Ranked variants of a minibinder against a bacterial plasmid stabilization protein

The starting design is a 71-residue minibinder whose three helices rest against the helices and N-terminal strand of its target, a bacterial plasmid stabilization protein. All structures and binding effects here are computed estimates, still to be checked by experiment.

Target sequence: MPRITFHPDVVKEVKSSYIWYQKQANGLGEDYLTELERSYQAIVELPETWPNFKKGFRRFLLSKFPFSIIYHFNGSTVFVVAVMHNSRKPGYWIERK

Starting design: DDDDGGGEAEYARLAARLEADPEMQRAVLRFLLVLARRSPVEEVIELARGFFSDSPEAFERVLAEFERALQ

Structure prediction before any mutation:
Amino acid sequence: MPRITFHPDVVKEVKSSYIWYQKQANGLGEDYLTELERSYQAIVELPETWPNFKKGFRRFLLSKFPFSIIYHFNGSTVFVVAVMHNSRKPGYWIERK
Amino acid sequence: DDDDGGGEAEYARLAARLEADPEMQRAVLRFLLVLARRSPVEEVIELARGFFSDSPEAFERVLAEFERALQ
């Protein structure tokens, strides 16, 4: 299976969302992390089946939370460039390659 | 785009308080251990460093437990 890596700004995004969800309800931040975990596993299992979004990047849409994982795959590594809220204008992560 | 500037300062203070909470440390540790099945350990350690960037003590505690759990 391919390796997975994350741009440093993704860590900030995930941390921010975890904290926000944990404030809304006990356990909700954990639920958010759990779905991210399952999403990353799906991506690394079949990195080329998820829809192309912008040139060189693909989008995996979370089912329970309004976020998308934006990544590219070079044949050996999945590089995650964003965990983007679905209401946000896409493209801010293009320079993260 | 600069609309989050003031929010970052308040966020950092809140984040530091929450990072000291054992419940957050445990939830993130679980997530990191699952990621380590698919990711190089050094990449997961960097994720942990970023996640606990507002509490060095929380990072060191979580890192120690993460490394122990991998043995």

Binder helix 1 covers target Ile19, helix 2 runs along the target from Glu30 to Val44, and helix 3 reaches target Thr5, Phe6, Val14 and Lys15. Each round mutates the template, meaning the best binder design so far, and is ranked against it. The first template is the starting design.

Round 1 tests R30N in helix 2, where Arg30 forms a salt bridge with target Glu30 and a hydrogen bond with target Thr34. The variant ranks lower, and no reliable complex is predicted. Asparagine is short and neutral, so it probably gives up both the reach and the charge pairing.

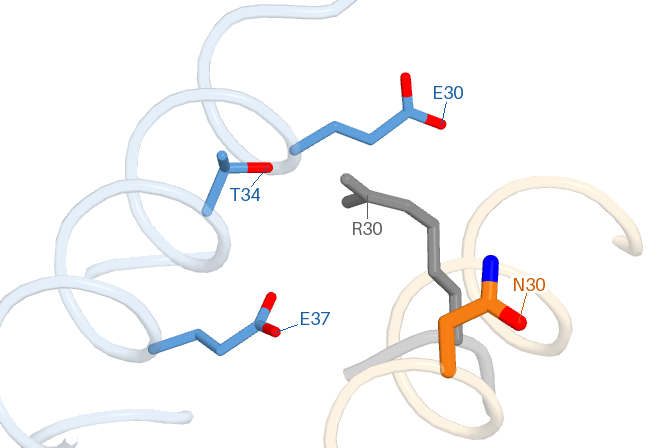
R30N beside target Glu30, Thr34 and Glu37, with the old side chain gray, the new one orange and target residues blue. Dashes in these pictures mark polar contacts in a single prediction; the description keeps to bonds found in a majority of the models.

Round 2 combines L47V/S53P. Leu47 in helix 3 rests on target Phe6, and the loop residue Ser53 hydrogen bonds to target Lys15. The pair ranks lower, with its placement on the target uncertain. Valine may fall short of the ring and proline has no hydroxyl, but either mutation could be responsible.

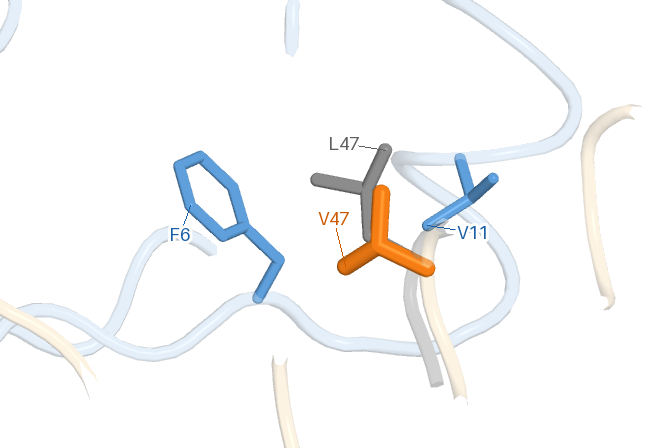
L47V with target Phe6 and Val11.

In round 3, M24V shortens a helix 2 residue that lies against target Tyr18. A lower rank follows, without a dependable binding geometry. Flexible methionine may fit along the aromatic ring in a way that short, branched valine cannot.

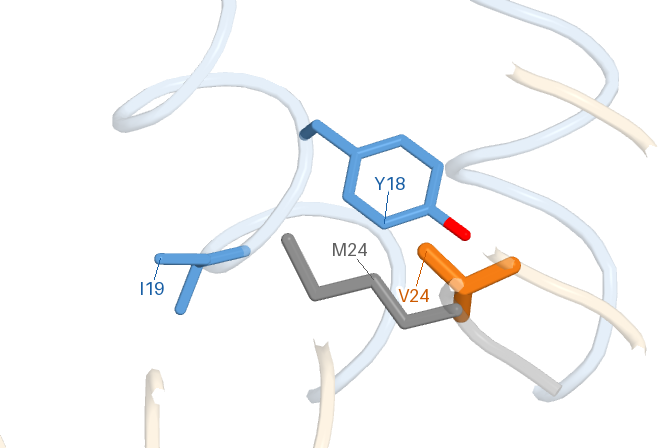
M24V near target Tyr18 and Ile19.

Round 4 makes L35E in helix 2, where Leu35 nestles against target Phe6 and Tyr40. This design ranks far lower and cannot be placed with confidence. The likely cost is stripping water from a carboxylate to put it in an aromatic patch.

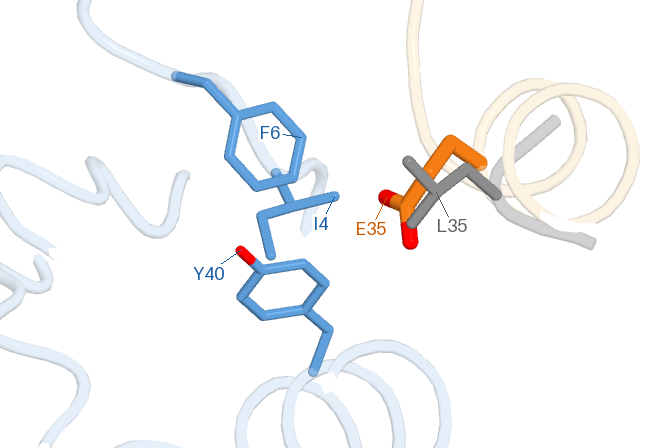
L35E among target Ile4, Phe6 and Tyr40.

Round 5 tries R30I, again replacing the partner of target Glu30 and Thr34. It ranks far lower, leaving the new contacts unresolved. Since neither a small polar residue nor a hydrophobic one substitutes for arginine, its length and positive charge appear to matter on this acidic surface.

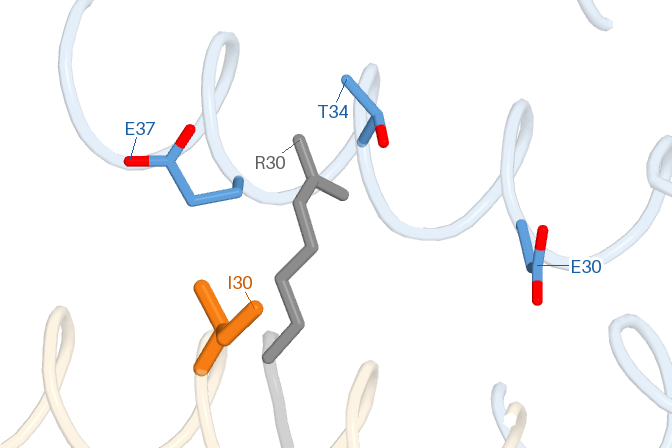
R30I with target Glu30, Thr34 and Glu37.

Round 6 introduces G50D in helix 3, where Gly50 only grazes target Val11 and Lys15. The result ranks lower. There is no trustworthy complex to explain why, though there may be little room for a charged side chain beside the target's valine.

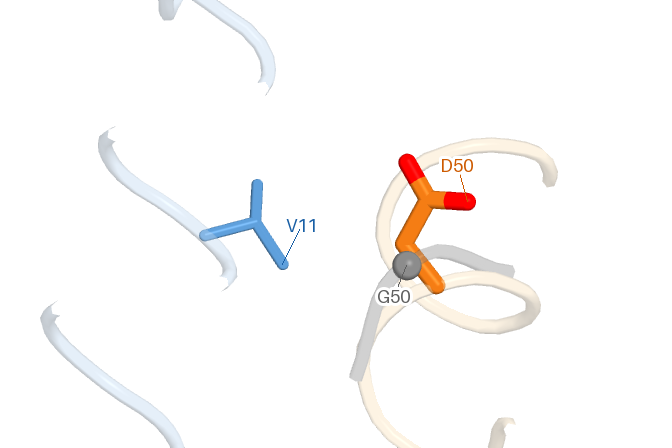
G50D next to target Val11.

Round 7 pairs E8D/S39W. Glu8 in helix 1 has no lasting contact with the target, while the loop residue Ser39 hydrogen bonds to the backbone of target Ile4. The variant ranks lower and has no well-defined docked position. Exchanging a small hydroxyl group for a bulky ring is the more obvious suspect, although the two effects are not separated.

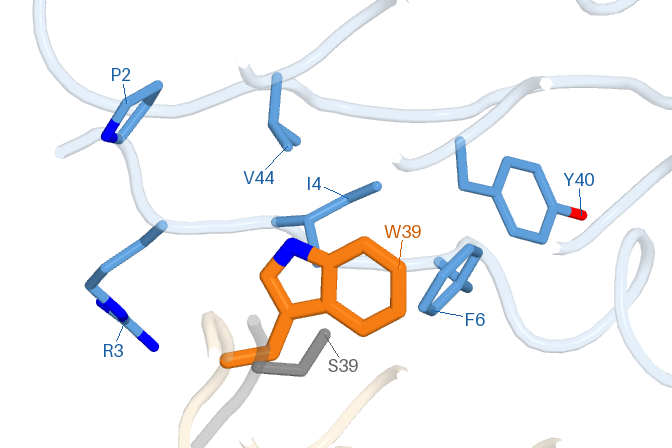
S39W amid target Pro2, Arg3, Ile4, Phe6, Tyr40 and Val44.

In round 8, E19F/L35F alters Glu19 in helix 1, which forms a salt bridge with target Lys15, and Leu35, which touches target Phe6 and Tyr40. Together they rank lower, and the predicted complex is unreliable. Loss of the charge pair, crowding in the aromatic patch, or both could account for this.

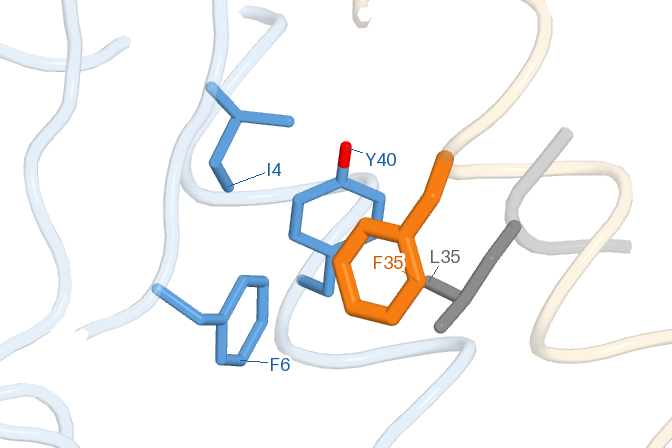
L35F with target Ile4, Phe6 and Tyr40.

Round 9 tests L14W in helix 1, where Leu14 leans on target Ile19 and Lys23. The mutant ranks far lower, and no convincing arrangement emerges. Tryptophan is probably too large for the space that leucine fills.

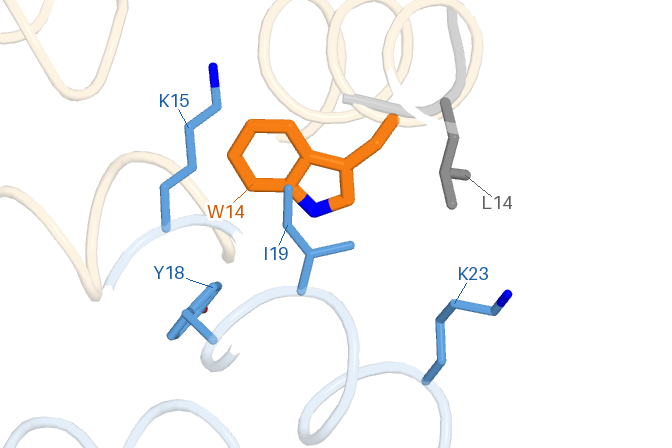
L14W, superimposed on the template's pose, with target Lys15, Tyr18, Ile19 and Lys23.

Round 10 makes V34H in helix 2, where Val34 sits against target Glu37. The rank is essentially unchanged, and the template is kept. His34 retains that contact and adds a hydrogen bond to the glutamate. Such a bond may do little more than replace those that both groups make with water.

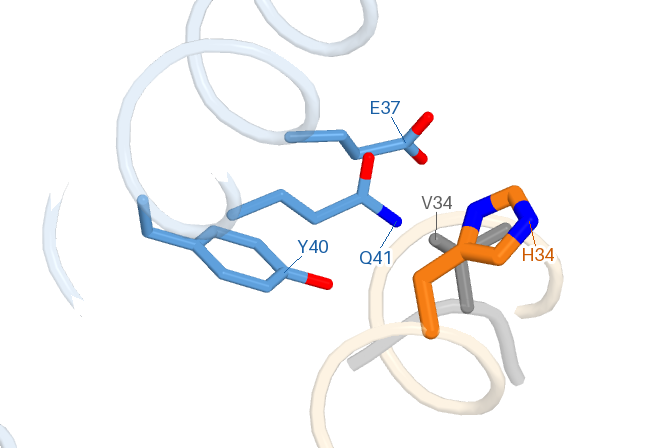
V34H beside target Glu37, Tyr40 and Gln41.

Round 11 combines Y11F/D54Y. Tyr11 in helix 1 covers target Ile19, and the loop residue Asp54 pairs with target Lys15. This combination ranks lower, with no secure placement. Removing the negative charge seems the larger chemical change, but the missing hydroxyl at binder position 11 may also count.

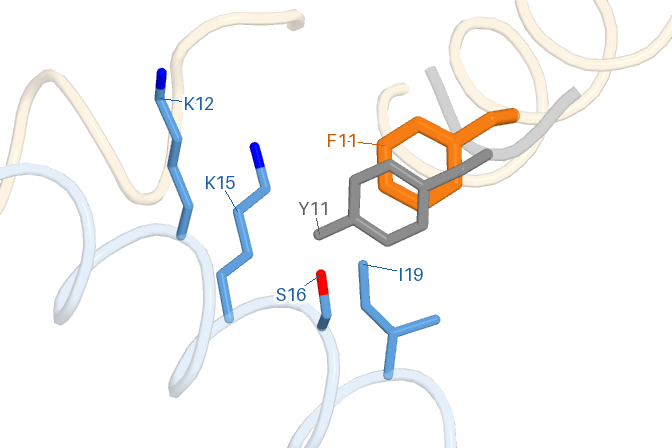
Y11F near target Lys12, Lys15, Ser16 and Ile19.

Round 12 applies V34Q to the valine that touches target Glu37. The variant ranks higher and becomes the template. Gln34 still lies against the glutamate, and the backbone of binder Leu35 gains a hydrogen bond with target Tyr40. Glutamine may suit both the helix and its polar surroundings better than valine, although the histidine result suggests that polarity alone is not enough.

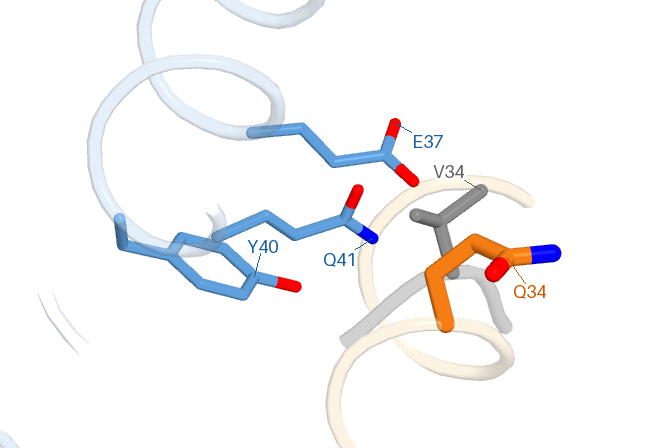
V34Q with target Glu37, Tyr40 and Gln41.

Round 13 adds F51Y in helix 3. Phe51 presses against target Val14 and Lys15, and its backbone hydrogen bonds to that lysine. The design ranks far lower, and its contacts cannot be assigned reliably. Only a hydroxyl has been added, which suggests a tight, nonpolar site with no room or partner for it.

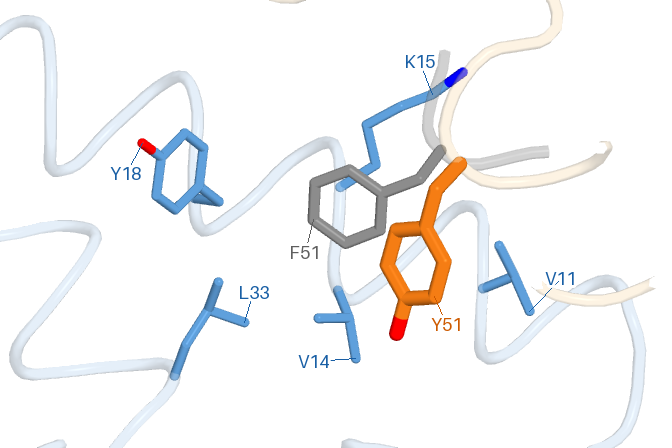
F51Y among target Val11, Val14, Lys15, Tyr18 and Leu33.

Round 14 makes the same substitution in helix 2, F31Y, where Phe31 contacts target Leu33, Leu36, Glu37 and Tyr40. It ranks far higher and joins V34Q in the template. Tyr31 stays against target Leu33 and Tyr40 and hydrogen bonds to the latter, while the bond from the binder's Leu35 backbone disappears. Elsewhere, binder Glu23 gains hydrogen bonds to target Gln22 and the Gly27 backbone, and binder Glu43 settles against target Thr5. The hydroxyl probably helps here because it finds a partner while the ring remains packed.

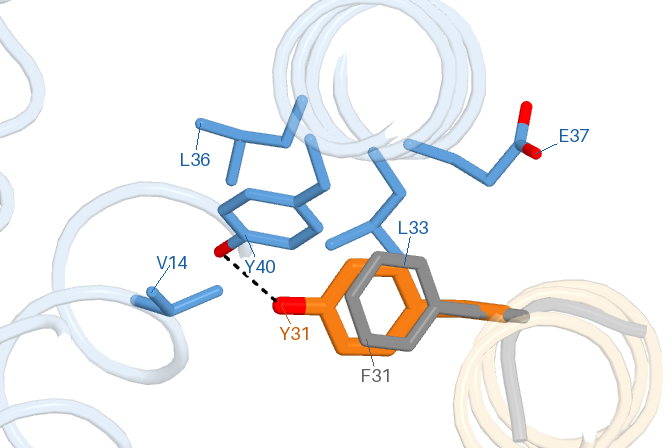
F31Y with target Val14, Leu33, Leu36, Glu37 and Tyr40.

In round 15, E23L replaces the helix 2 glutamate that now bonds to target Gln22 and the Gly27 backbone. The mutant ranks lower. Leu23 makes only glancing contact with target Gln22 and Glu30. Binder Arg30 gains a salt bridge with target Glu37, and binder Tyr31 reaches target Leu36, but these apparently do not repay the lost hydrogen bonds.

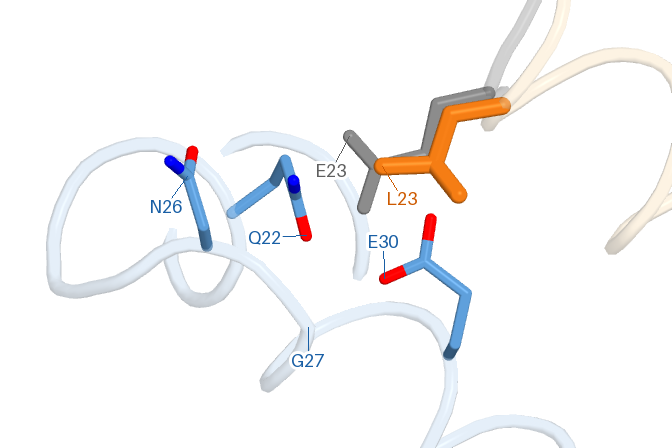
E23L near target Gln22, Asn26, Gly27 and Glu30.

Round 16 pairs Q34S/L47I. Gln34 lies against target Glu37, and Leu47 against target Phe6 and Val11. The pair ranks higher, so both mutations enter the template alongside F31Y. Ser34 and Ile47 keep the same partners, while binder Tyr31 adds contacts with target Leu36 and Glu37. A smaller neighbor may let the tyrosine settle closer, or isoleucine may fit its site better, but neither mutation is tested alone.

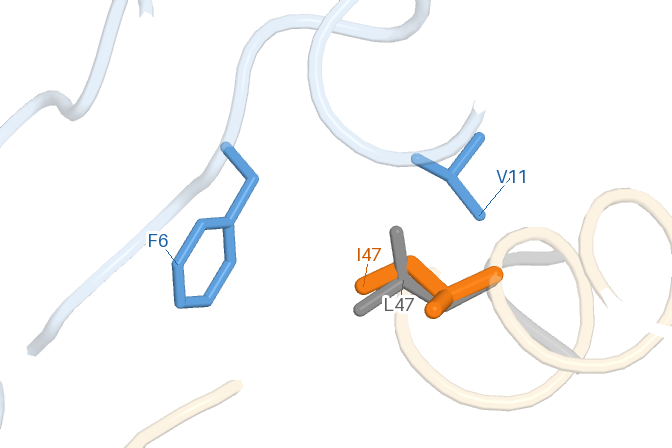
L47I beside target Phe6 and Val11.

Round 17 tests A27R/D54W. In the template, Ala27 of helix 2 touches target Glu30, and Asp54 forms its salt bridge with target Lys15. The variant ranks far lower and yields no credible complex. Arginine may be too large for the alanine's site despite the nearby acid, and tryptophan removes a charge pair. Their shares of the loss are unknown.

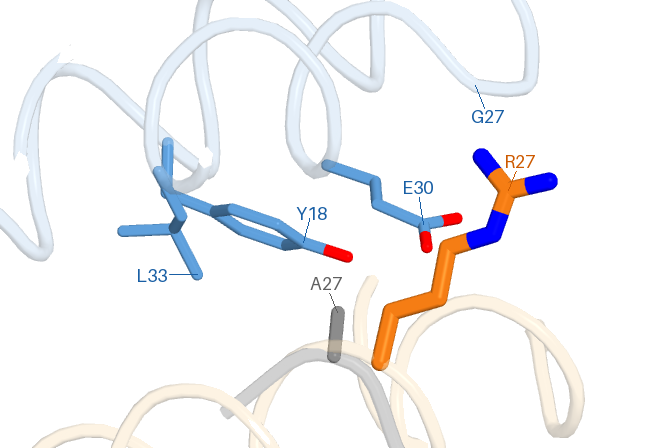
A27R, superimposed on the template's pose, with target Tyr18, Gly27, Glu30 and Leu33.

Round 18 combines E19D/E43M. Glu19 pairs with target Lys15, while Glu43 in helix 3 touches target Thr5 and hydrogen bonds to the backbone of target Phe6. The result ranks far lower. Asp19 preserves the salt bridge, and Met43 contacts both strand residues but lacks the backbone bond. Binder Ser53 also loses its bond to target Lys15, while binder Tyr11 gains contact with target Ser16. The lost hydrogen bonds are a plausible cause, though the drop cannot be assigned to one mutation.

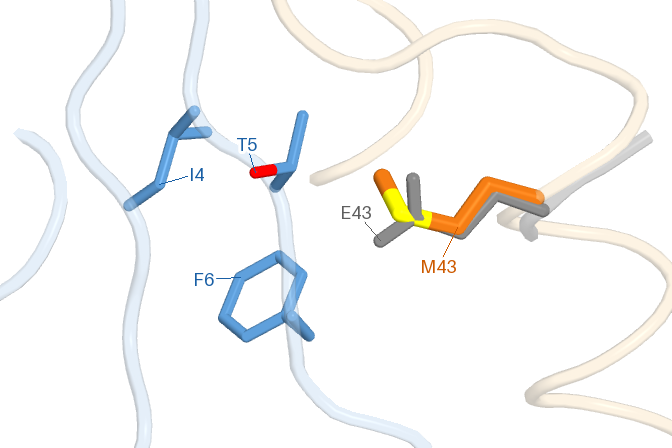
E43M with target Ile4, Thr5 and Phe6.

The best design overall is the template from round 16, which differs from the start by F31Y/V34S/L47I. It ranks far higher than the starting design, and its interface is predicted with confidence.

Final design: DDDDGGGEAEYARLAARLEADPEMQRAVLRYLLSLARRSPVEEVIEIARGFFSDSPEAFERVLAEFERALQ

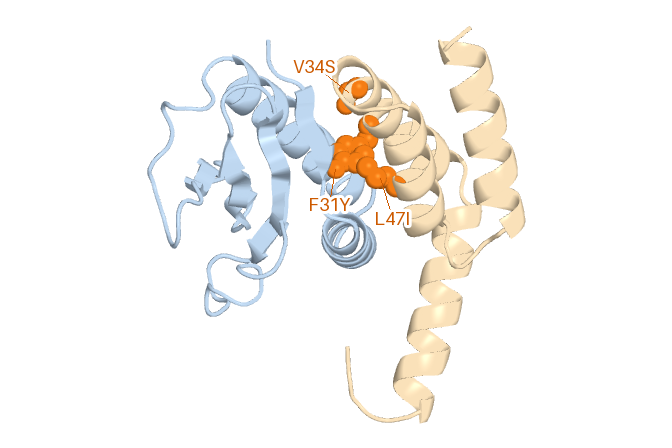
The final complex, with the target pale blue, the binder pale orange and side chains that differ from the start as orange spheres.

For this target, the predictions favor a closely fitted hydrophobic core. At binder position 31 they prefer tyrosine, which lies on target Leu33 and Leu36 and hydrogen bonds to target Tyr40. Around it, they favor binder Leu35 against target Phe6 and Tyr40, binder Phe51 against target Val14, binder Met24 against target Tyr18, and binder Leu14 against target Ile19. At binder position 34, glutamine is preferred to valine, and serine does better still when accompanied by Ile47, which faces target Phe6 and Val11.

Around that core, the predictions favor matched polar groups: binder Arg30 for target Glu30 and Glu37, and binder Glu23 for target Gln22 and the Gly27 backbone. They also support keeping binder Glu19, Ser53 and Asp54 around target Lys15, and binder Ser39 and Glu43 along the backbone of the target's strand, although that evidence comes only from paired mutations. The binder changes expected to weaken binding are an acid at position 35 or 50, a bulky ring at 14, a hydroxyl on the ring at 51, a short branched residue at 24, and loss of the long charged side chains at 23 and 30.